# Shaping a nanobody against a Flexistipes transporter

The target is a protein annotated as a transporter from Flexistipes, and the sequence here may be just one domain of it.

Target: MPGEKSLEKLLRFMNPSLGENEFIFCSLSGSGLSEYSYLSPEAAVLEEEGISLVISKNKADEHNLKYDTVFKKITLNVHSGLDAVGLTAIVSGKLYKENIPANMTAGFFHDHIFVPAQRAEEAMEALSKIKSEDL

Starting nanobody, a VHH of 117 residues: QVQLQESGGGLVQPGGSLRLSCAASGFTFSSYFMRWYRQAPGEEREFVAFIAPTGSYTNYADSVKGRFTISRDNGKNTLYLQMNSLKPEDTAVYFCVADALNRPLSWGQGTQVTVSS

Here is the predicted structure of the unmutated complex.
């Protein structure tokens, strides 16, 4: 049964890790990342309205930027050979059941989840409890 | 509400200098990115210069690098553009632009700069 073996490996190797840094999400005007490289963005997405950035709270404070919600990053220890679609559904579903807002970001080597900083430990606990019946 | 008023435009000979000012009010100036754009007749608006809220970072269009300097005085809520070694292709209406996180750009009325012999 391919799905069961794949899912068992997923749970074993997912090993979520909570980063210590805090981040903010924002949108800025401009057509390219080069305008904002001095902010050392953690992630960037071009959108019709501008560029969406994830930047560290420290960088935002250093540059006198105003923001509301602060996030922390959870990194999943998964490799590109796994079914990323299945992983996203499981992780998002678990956090949804716990009523935890989550922003999923796919890296080349890992999936990452940004959650409100005040909910970060709660999110880590929820992820640690993902079992085969959650699949 | 964001209010921006440019001044300092005018007629200048090639090679000359001009200093633009932009008086800002109605917002926390020190928390905004500020920009200069320009528009020549029949052309699209063109990026000129960018300055971070604290003044710690600036960026310029390639066409003006080394000739133009953007600066700000957060105590006076004023943005500046020092324009040196002016060329006929610098002729345009220059706009002061306010840029804050999660907000659309706010534009000034513009000031005319004409570089002509």
């Amino acid at each position: 049964m391919p799905g069961e073996k794949s899912l068992e490996k997923l749970l074993r190797f997912m090993n979520p890790s909570l980063g210590e840094n805090e981040f903010i999400f924002c949108s800025l005007s401009g057509s390219g990342l080069s305008e904002y490289s001095y902010l050392s963005p953690e992630a960037a997405v071009l959108e019709e309205e501008g560029i969406s950035l994830v930047i560290s709270k420290n960088k935002a404070d250093e540059h006198n930027l105003k923001y509301d919600t602060v996030f922390k990053k959870i990194t999943l220890n998964v490799h590109s050979g796994l079914d990323a679609v299945g992983l996203t559904a499981i992780v998002s579903g678990k956090l949804y059941k716990e009523n935890i807002p989550a922003n999923m970001t796919a890296g080349f080597f890992h999936d990452h989840i940004f959650v409100p900083a005040q909910r970060a430990e709660e999110a880590m606990e929820a992820l640690s409890k993902i079992k085969s019946e959650d699949l | 509400q964001v209010q921006l008023q440019e001044s300092g435009g005018g007629l200048v000979q090639p090679g000359g200098s001009l200093r633009l000012s932009c008086a800002a009010s109605g917002f926390t100036f020190s928390s905004y990115f500020m920009r200069w754009y320009r528009q020549a007749p029949g052309e699209e608006r063109e990026f000129v210069a960018f300055i971070a809220p604290t003044g710690s970072y600036t960026n310029y269009a390639d066409s003006v690098k080394g000739r133009f300097t953007i600066s700000r005085d957060n105590g006076k809520n004023t943005l500046y553009l020092q324009m040196n070694s002016l060329k006929p292709e610098d002729t345009a209406v220059y706009f002061c632009v306010a840029d804050a996180l999660n907000r659309p750009l706010s534009w000034g009325q513009g000031t005319q700069v004409t570089v002509s012999s």

Numbering is sequential along each chain and follows no antibody scheme. The site on the target spans a strand (Ile24 to Leu28), the loop after it (Ser29, Gly30), a helical stretch (Ser34 to Tyr38), and a second helix and loop (Glu62 to Lys66).

All structures are models, and every verdict on binding comes from a computed assessment of the interface, with nothing measured. Each round makes one or more swaps in the parent sequence, the best design so far.

## 1. Positions 53, 99 and 101

Problem: What comes of changing the binder's proline 53 to alanine in CDR2, with aspartate 99 to glutamate and leucine 101 to isoleucine in CDR3?

Solution: The variant scores above the start and becomes the parent sequence. Asp99 only grazed the target's Ser29 and Tyr36. One carbon longer, Glu99 lies against target Leu28 and Tyr36 and hydrogen bonds to Tyr36 and the Ser29 backbone.

Ile101 keeps the contacts with target Cys26, Leu28 and Leu65 and adds Lys66 and Tyr67. Ala53 gives up proline's packing on Leu65, and binder Phe50 loses Tyr36. Glutamate's reach is an appealing explanation, but no swap is tested alone.

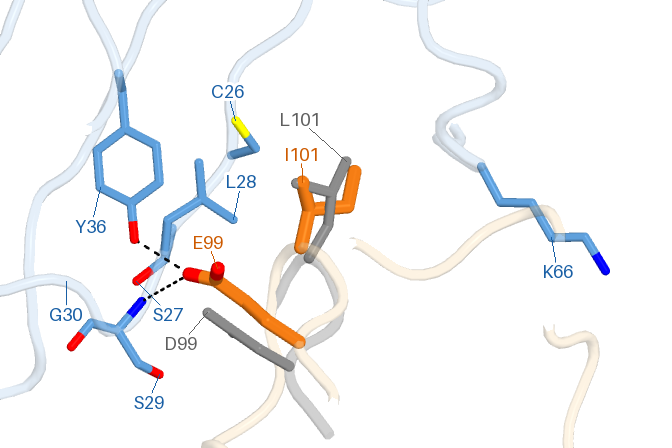
Leucine 101 to isoleucine and aspartate 99 to glutamate, with old side chains gray, new ones orange, and target residues including Cys26, Leu28, Ser29 and Tyr36 blue. In every panel, a dashed line is a polar contact in that particular model; some don't hold up in repeat predictions, and the text doesn't count them.

## 2. Positions 31 and 101

Problem: How does the binder fare with serine 31 to glycine in CDR1 and isoleucine 101 to valine?

Solution: It is a far poorer predicted binder, and the parent sequence stays. Ser31 rested on the target's Lys66 and hydrogen bonded to the Asn64 backbone, whereas glycine merely brushes Asn64. The shorter Val101 loses target Tyr67. New hydrogen bonds from binder Ser56 to His63 and Glu99 to Ser29 do not compensate. Either trimmed side chain could be responsible.

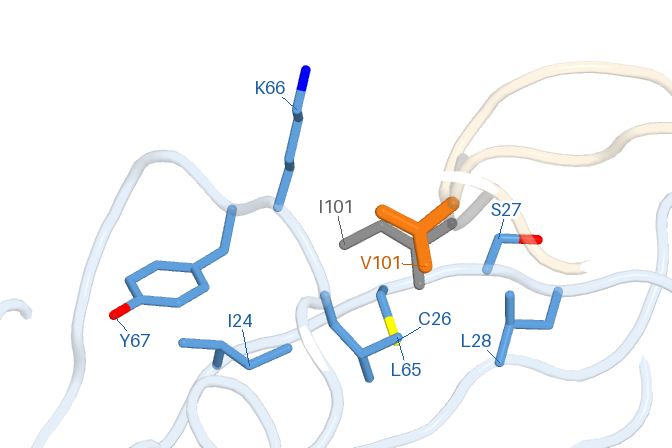
Isoleucine 101 to valine, near target Cys26, Leu28, Leu65, Lys66 and Tyr67.

## 3. Positions 31, 35 and 105

Problem: What about serine 31 to leucine and arginine 35 to tyrosine in CDR1, plus leucine 105 to isoleucine in CDR3?

Solution: This design underperforms badly in silico and is dropped. It has no reliable docked arrangement, so only the old contacts are known. Binder Arg35 formed a salt bridge with the target's Glu35 and a hydrogen bond with Tyr36, and neutral tyrosine cannot replace that charge pairing. Leu31 also lacks the hydroxyl serine could offer target Asn64, while Ile105 reshapes a side chain that lay on Ser29. The blame cannot be divided.

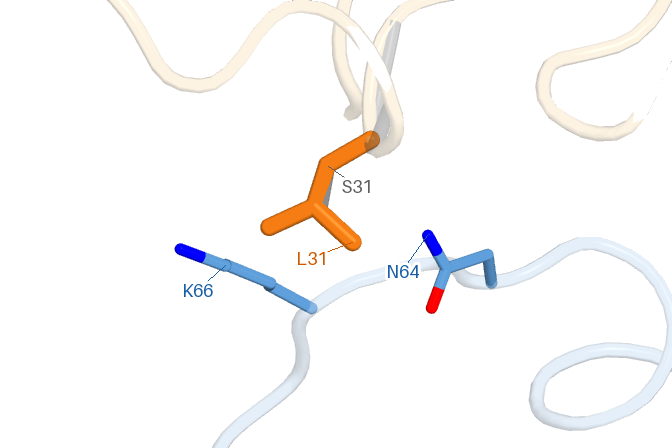
Serine 31 to leucine, laid onto the earlier design's pose beside target Asn64 and Lys66.

## 4. Positions 33, 56 and 57

Problem: What follows from phenylalanine 33 to isoleucine in CDR1, with serine 56 to tyrosine and tyrosine 57 to leucine in CDR2?

Solution: The trio scores far below the parent sequence and is discarded. The model cannot place it with confidence. Previously, Phe33 packed against the target's Leu28 and Leu65, Ser56 skimmed His63, and Tyr57 lay on Tyr38. Two aromatic rings vanish and another appears where a small residue stood, so several causes are possible.

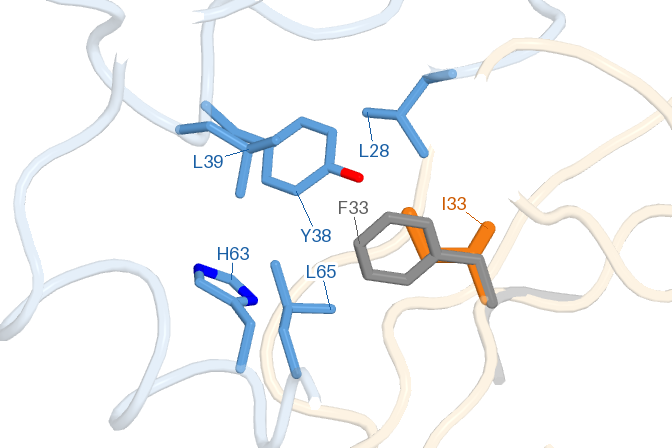
Phenylalanine 33 to isoleucine, overlaid on the earlier design's pose near target Leu28, Tyr38 and Leu65.

## 5. Position 33

Problem: What does phenylalanine 33 to isoleucine do alone?

Solution: It outperforms the parent sequence in silico and is carried forward. Ile33 meets the same target residues, Leu28 and Leu65, with a smaller hydrophobic group that may fit more comfortably. Binder Arg35 and Glu99 gain hydrogen bonds to target Ser29, and Phe50 regains Tyr36, although Glu99 loses its bond to that tyrosine. The previous round's drop therefore seems to involve the CDR2 swaps.

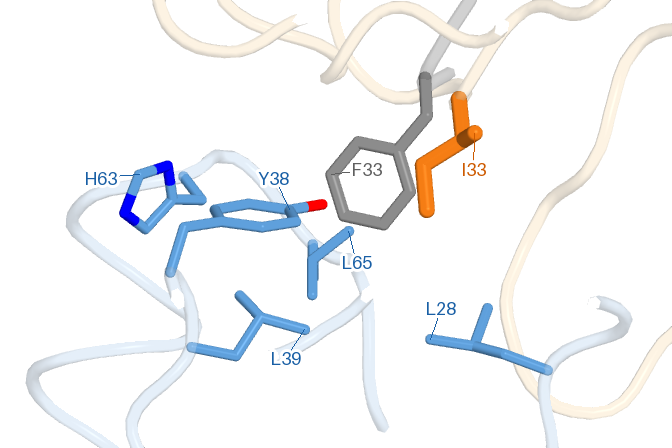
Phenylalanine 33 to isoleucine, with target Leu28, Tyr38, His63 and Leu65.

## 6. Position 57

Problem: How does the binder respond to tyrosine 57 to phenylalanine?

Solution: The two score about level, so Tyr57 stays. Both rings pack against the target's Tyr38, which suggests that the hydroxyl adds little.

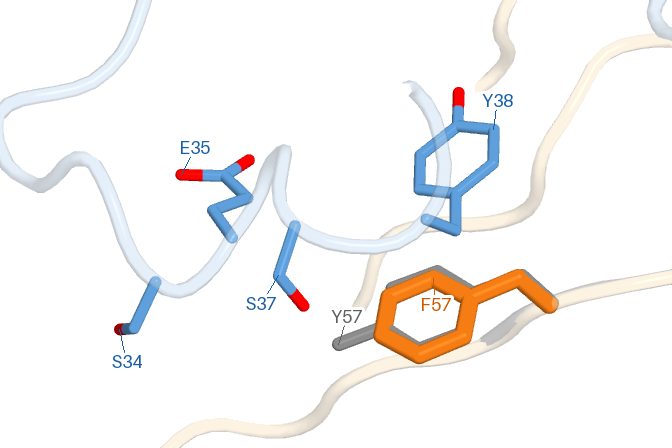
Tyrosine 57 to phenylalanine, beside target Ser37 and Tyr38.

## 7. Position 33

Problem: Where does isoleucine 33 to tryptophan lead?

Solution: It gives a much poorer predicted binder, and Ile33 remains. Isoleucine sat against the target's Leu28 and Leu65, but the tryptophan variant finds no convincing pose. With isoleucine ahead of phenylalanine and tryptophan far behind, limited room is a reasonable inference.

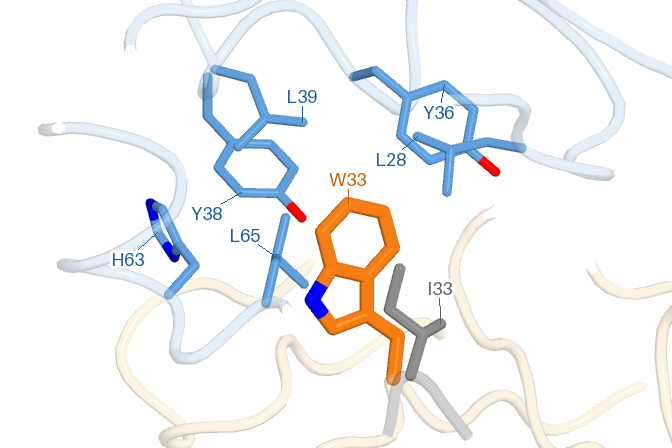
Isoleucine 33 to tryptophan, among target Leu28, Tyr36, Tyr38 and Leu65.

## 8. Positions 33, 34 and 53

Problem: What is the effect of isoleucine 33 to arginine, methionine 34 to leucine and alanine 53 to proline?

Solution: The combination falls far below the parent sequence and is set aside. Its placement on the target is uncertain. Arginine brings a long, charged side chain to a position that faced target Leu28 and Leu65, making it the natural suspect. Still, binder Met34, which had no consistent target contact, could matter to the fold. Ala53 only grazed target His63 and Asn64, and proline was tolerated there at the start.

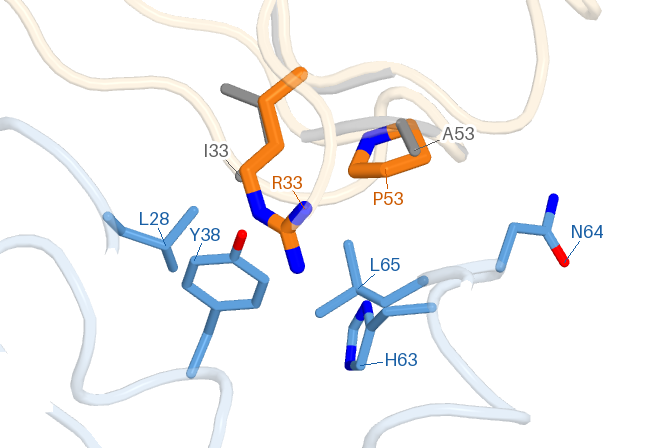
Isoleucine 33 to arginine and alanine 53 to proline, laid onto the earlier design's pose near target Leu28, His63, Asn64 and Leu65.

## 9. Position 50

Problem: What happens with phenylalanine 50 to leucine in CDR2?

Solution: The result is a better predicted binder and the new parent sequence. Phe50 packed on the target's Tyr36 and Tyr38, while Leu50 only lightly touches Glu35. Binder Glu99 now packs against Tyr36 and hydrogen bonds to it again. Meanwhile, Ile33 loses target Leu28, and Arg35 and Glu99 each lose a bond to Ser29. Removing the ring may let Glu99 settle against Tyr36, but the contacts do not clearly explain the gain.

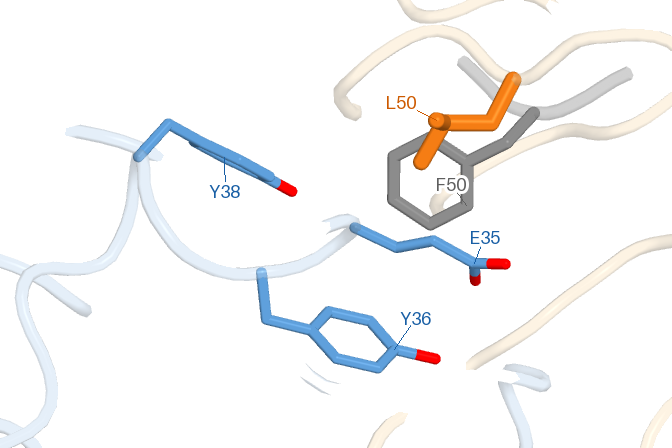
Phenylalanine 50 to leucine, with target Glu35, Tyr36 and Tyr38.

## 10. Positions 30 and 101

Problem: How does serine 30 to aspartate in CDR1 fare alongside isoleucine 101 to leucine?

Solution: The pair scores above the parent sequence, and both swaps are kept. Asp30 retains serine's backbone hydrogen bond to the target's Asn64. The restored Leu101 stays on target Cys26 and Leu28, trading Lys66 and Tyr67 for Leu65. Binder Ser31 loses its bond to the Asn64 backbone, so that bond appears dispensable. Leucine may suit the hydrophobic patch, or aspartate may benefit from nearby target Lys66, though no salt bridge is seen.

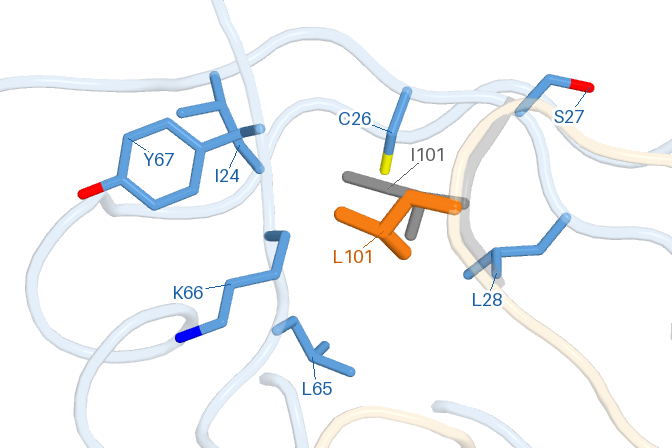
Isoleucine 101 to leucine, near target Cys26, Leu28, Leu65, Lys66 and Tyr67.

## 11. Position 105

Problem: What does leucine 105 to glycine do?

Solution: It underperforms in silico, so Leu105 is retained. Leucine rested on the target's Ser29, which glycine scarcely reaches. Hydrogen bonds appear from binder Tyr37 to target Ser31 and from binder Glu99 to target Ser29, but the lost packing, or a looser CDR3, probably costs more.

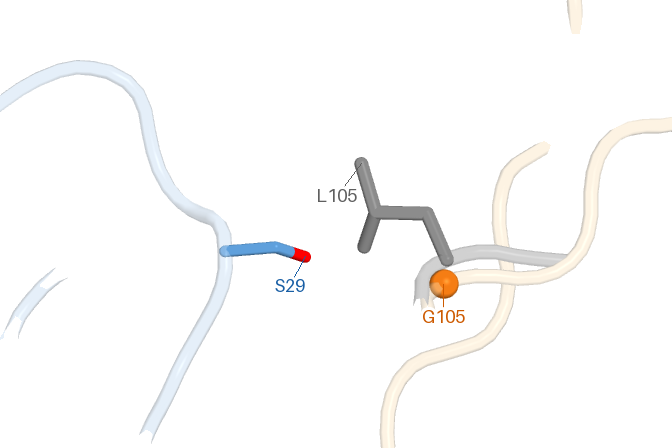
Leucine 105 to glycine, next to target Ser29.

## 12. Position 102

Problem: How does asparagine 102 to tyrosine play out in CDR3?

Solution: Tyrosine scores far below asparagine and is not kept. Asn102 packed on the target's Cys26 and hydrogen bonded to the Ser27 backbone through both its main chain and its side chain. Tyr102 instead bonds to the target's Phe25 backbone and packs on Phe25, Cys26 and Tyr67.

Binder Asp30 and Ser31 gain bonds to target Asn64, as does Tyr57 to Ser34, while Glu99 loses its packing on Tyr36. Despite the additions, the close pairing with Ser27 seems to be worth more.

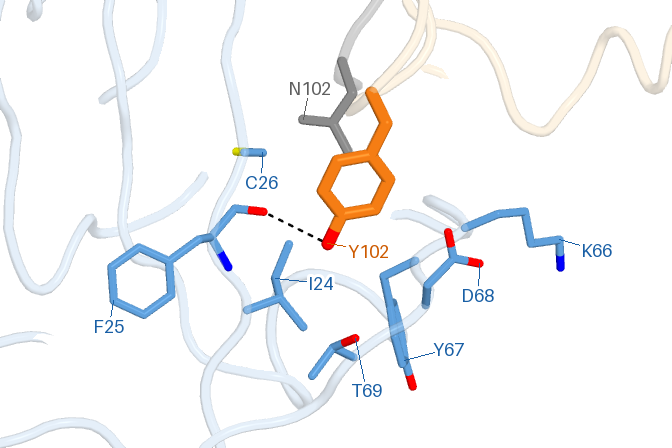
Asparagine 102 to tyrosine, with target Phe25, Cys26 and Tyr67.

## 13. Position 103

Problem: What results from arginine 103 to lysine in CDR3?

Solution: Predicted binding is essentially unchanged, and Arg103 stays. Both side chains are positive and make only glancing contact with the target's Ser29, so little is at stake.

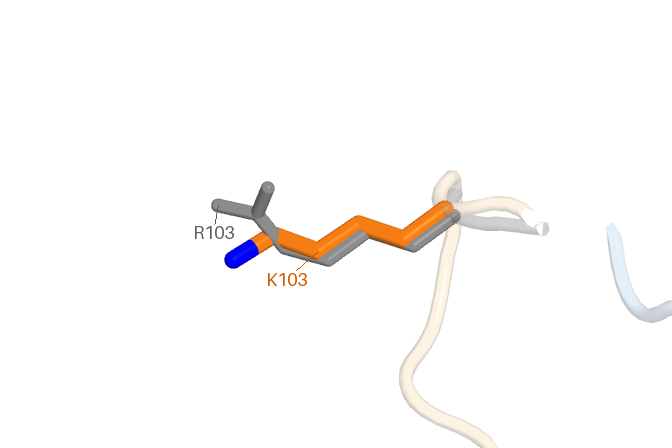
Arginine 103 to lysine, with no target residue close enough to be drawn.

## 14. Positions 100 and 101

Problem: What do alanine 100 to tryptophan and leucine 101 to tryptophan do together?

Solution: They make a far poorer predicted binder, and neither is adopted. No trustworthy complex emerges. Ala100 just brushed the target's Ser27 and Leu28, and Leu101 fitted against Cys26, Leu28 and Leu65. Such large rings may crowd CDR3 away from the strand, though either alone might be enough.

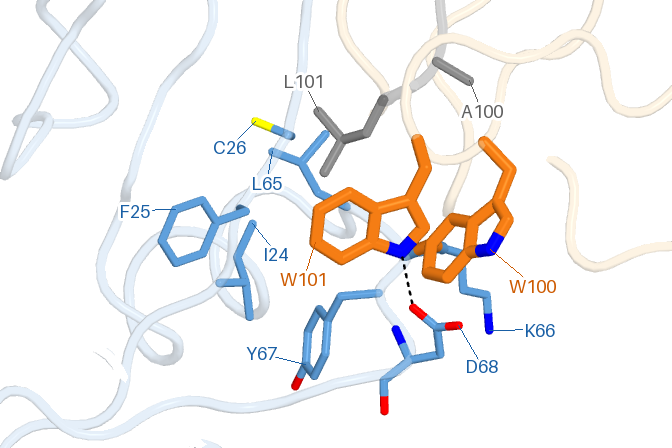
Alanine 100 and leucine 101, each to tryptophan, near target Phe25, Cys26, Leu65 and Tyr67.

## 15. Positions 30 and 54

Problem: What about aspartate 30 to valine with threonine 54 to isoleucine in CDR2?

Solution: The variant underperforms by a wide margin in silico, leaving the parent sequence in place. Its docking is unresolved. Asp30 had a backbone hydrogen bond to the target's Asn64, and Thr54 lay on His63. Hydrophobic side chains may suit this polar edge poorly, but valine still has a backbone to bond with, so the old contacts do not settle the cause.

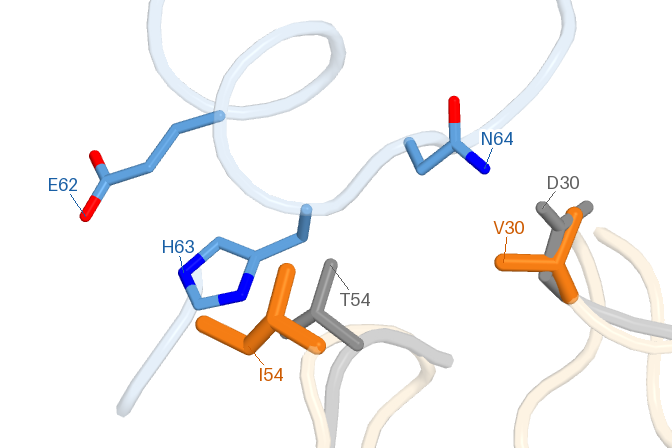
Aspartate 30 to valine and threonine 54 to isoleucine, overlaid on the earlier design's pose by target Glu62, His63 and Asn64.

## 16. Position 104

Problem: What comes of proline 104 to asparagine in CDR3?

Solution: The design scores far below the parent sequence, so proline stays. The model offers no dependable pose. Pro104 hardly touched the target's Ser29, so direct contact does not explain the drop. Its rigid ring may hold CDR3 in the shape that neighboring residues need.

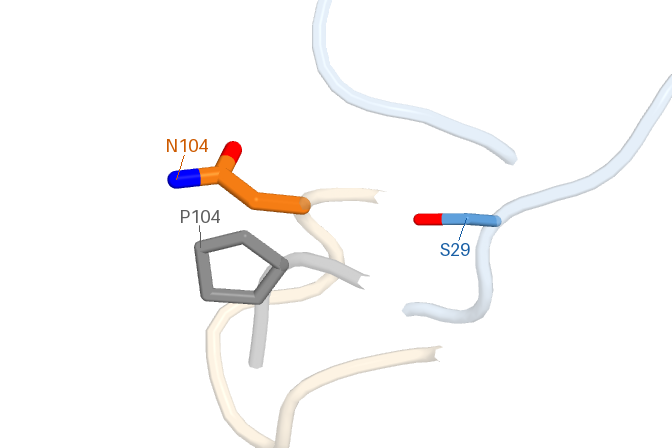
Proline 104 to asparagine, beside target Ser29.

## What this target wants

The best design is the one from round 10. It scores far above the start and has a confidently predicted interface. It differs by Asp30, Ile33, Leu50, Ala53 and Glu99, with position 101 back to leucine.

Final sequence: QVQLQESGGGLVQPGGSLRLSCAASGFTFDSYIMRWYRQAPGEEREFVALIAATGSYTNYADSVKGRFTISRDNGKNTLYLQMNSLKPEDTAVYFCVAEALNRPLSWGQGTQVTVSS

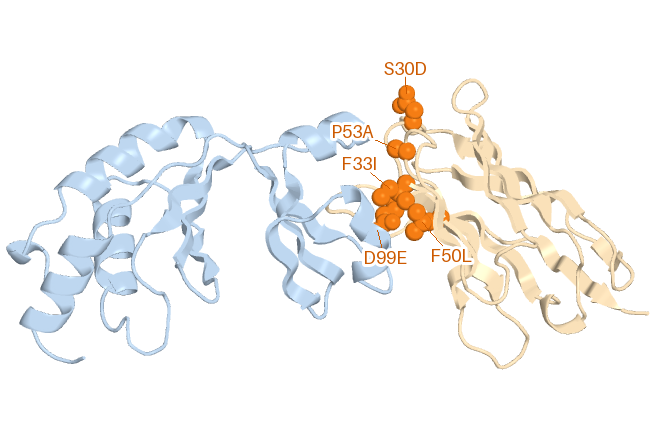
The whole final complex, with the target pale blue, the binder pale orange, and side chains that differ from the start as orange spheres.

The predictions favor a CDR3 fitted closely along the target's strand. Binder Asn102 supplies a compact amide and backbone pairing for target Ser27, and Leu101 a medium hydrophobic side chain for Cys26, Leu28 and Leu65. Glu99 reaches target Tyr36 and the Ser29 backbone, Leu105 covers Ser29, and Pro104 probably steadies the loop.

Around that core, the favored design keeps positive binder Arg35 against target Glu35 and Tyr36, and an aromatic ring at 57 against Tyr38, assisted by Ala52. Small polar binder residues at 30, 31 and 54 meet target Asn64, Lys66 and His63, respectively, though these were only varied alongside other swaps. At binder positions 33 and 50, isoleucine and leucine are predicted to do better than phenylalanine, even without more direct contact.

The predictions argue against tryptophan at binder position 33, tyrosine at 102, asparagine at 104 and glycine at 105. Combined swaps also suggest caution over charge at 33, loss of Arg35, and bulky rings at 100 and 101. In these models, fit appears to matter more than added bulk or extra contacts.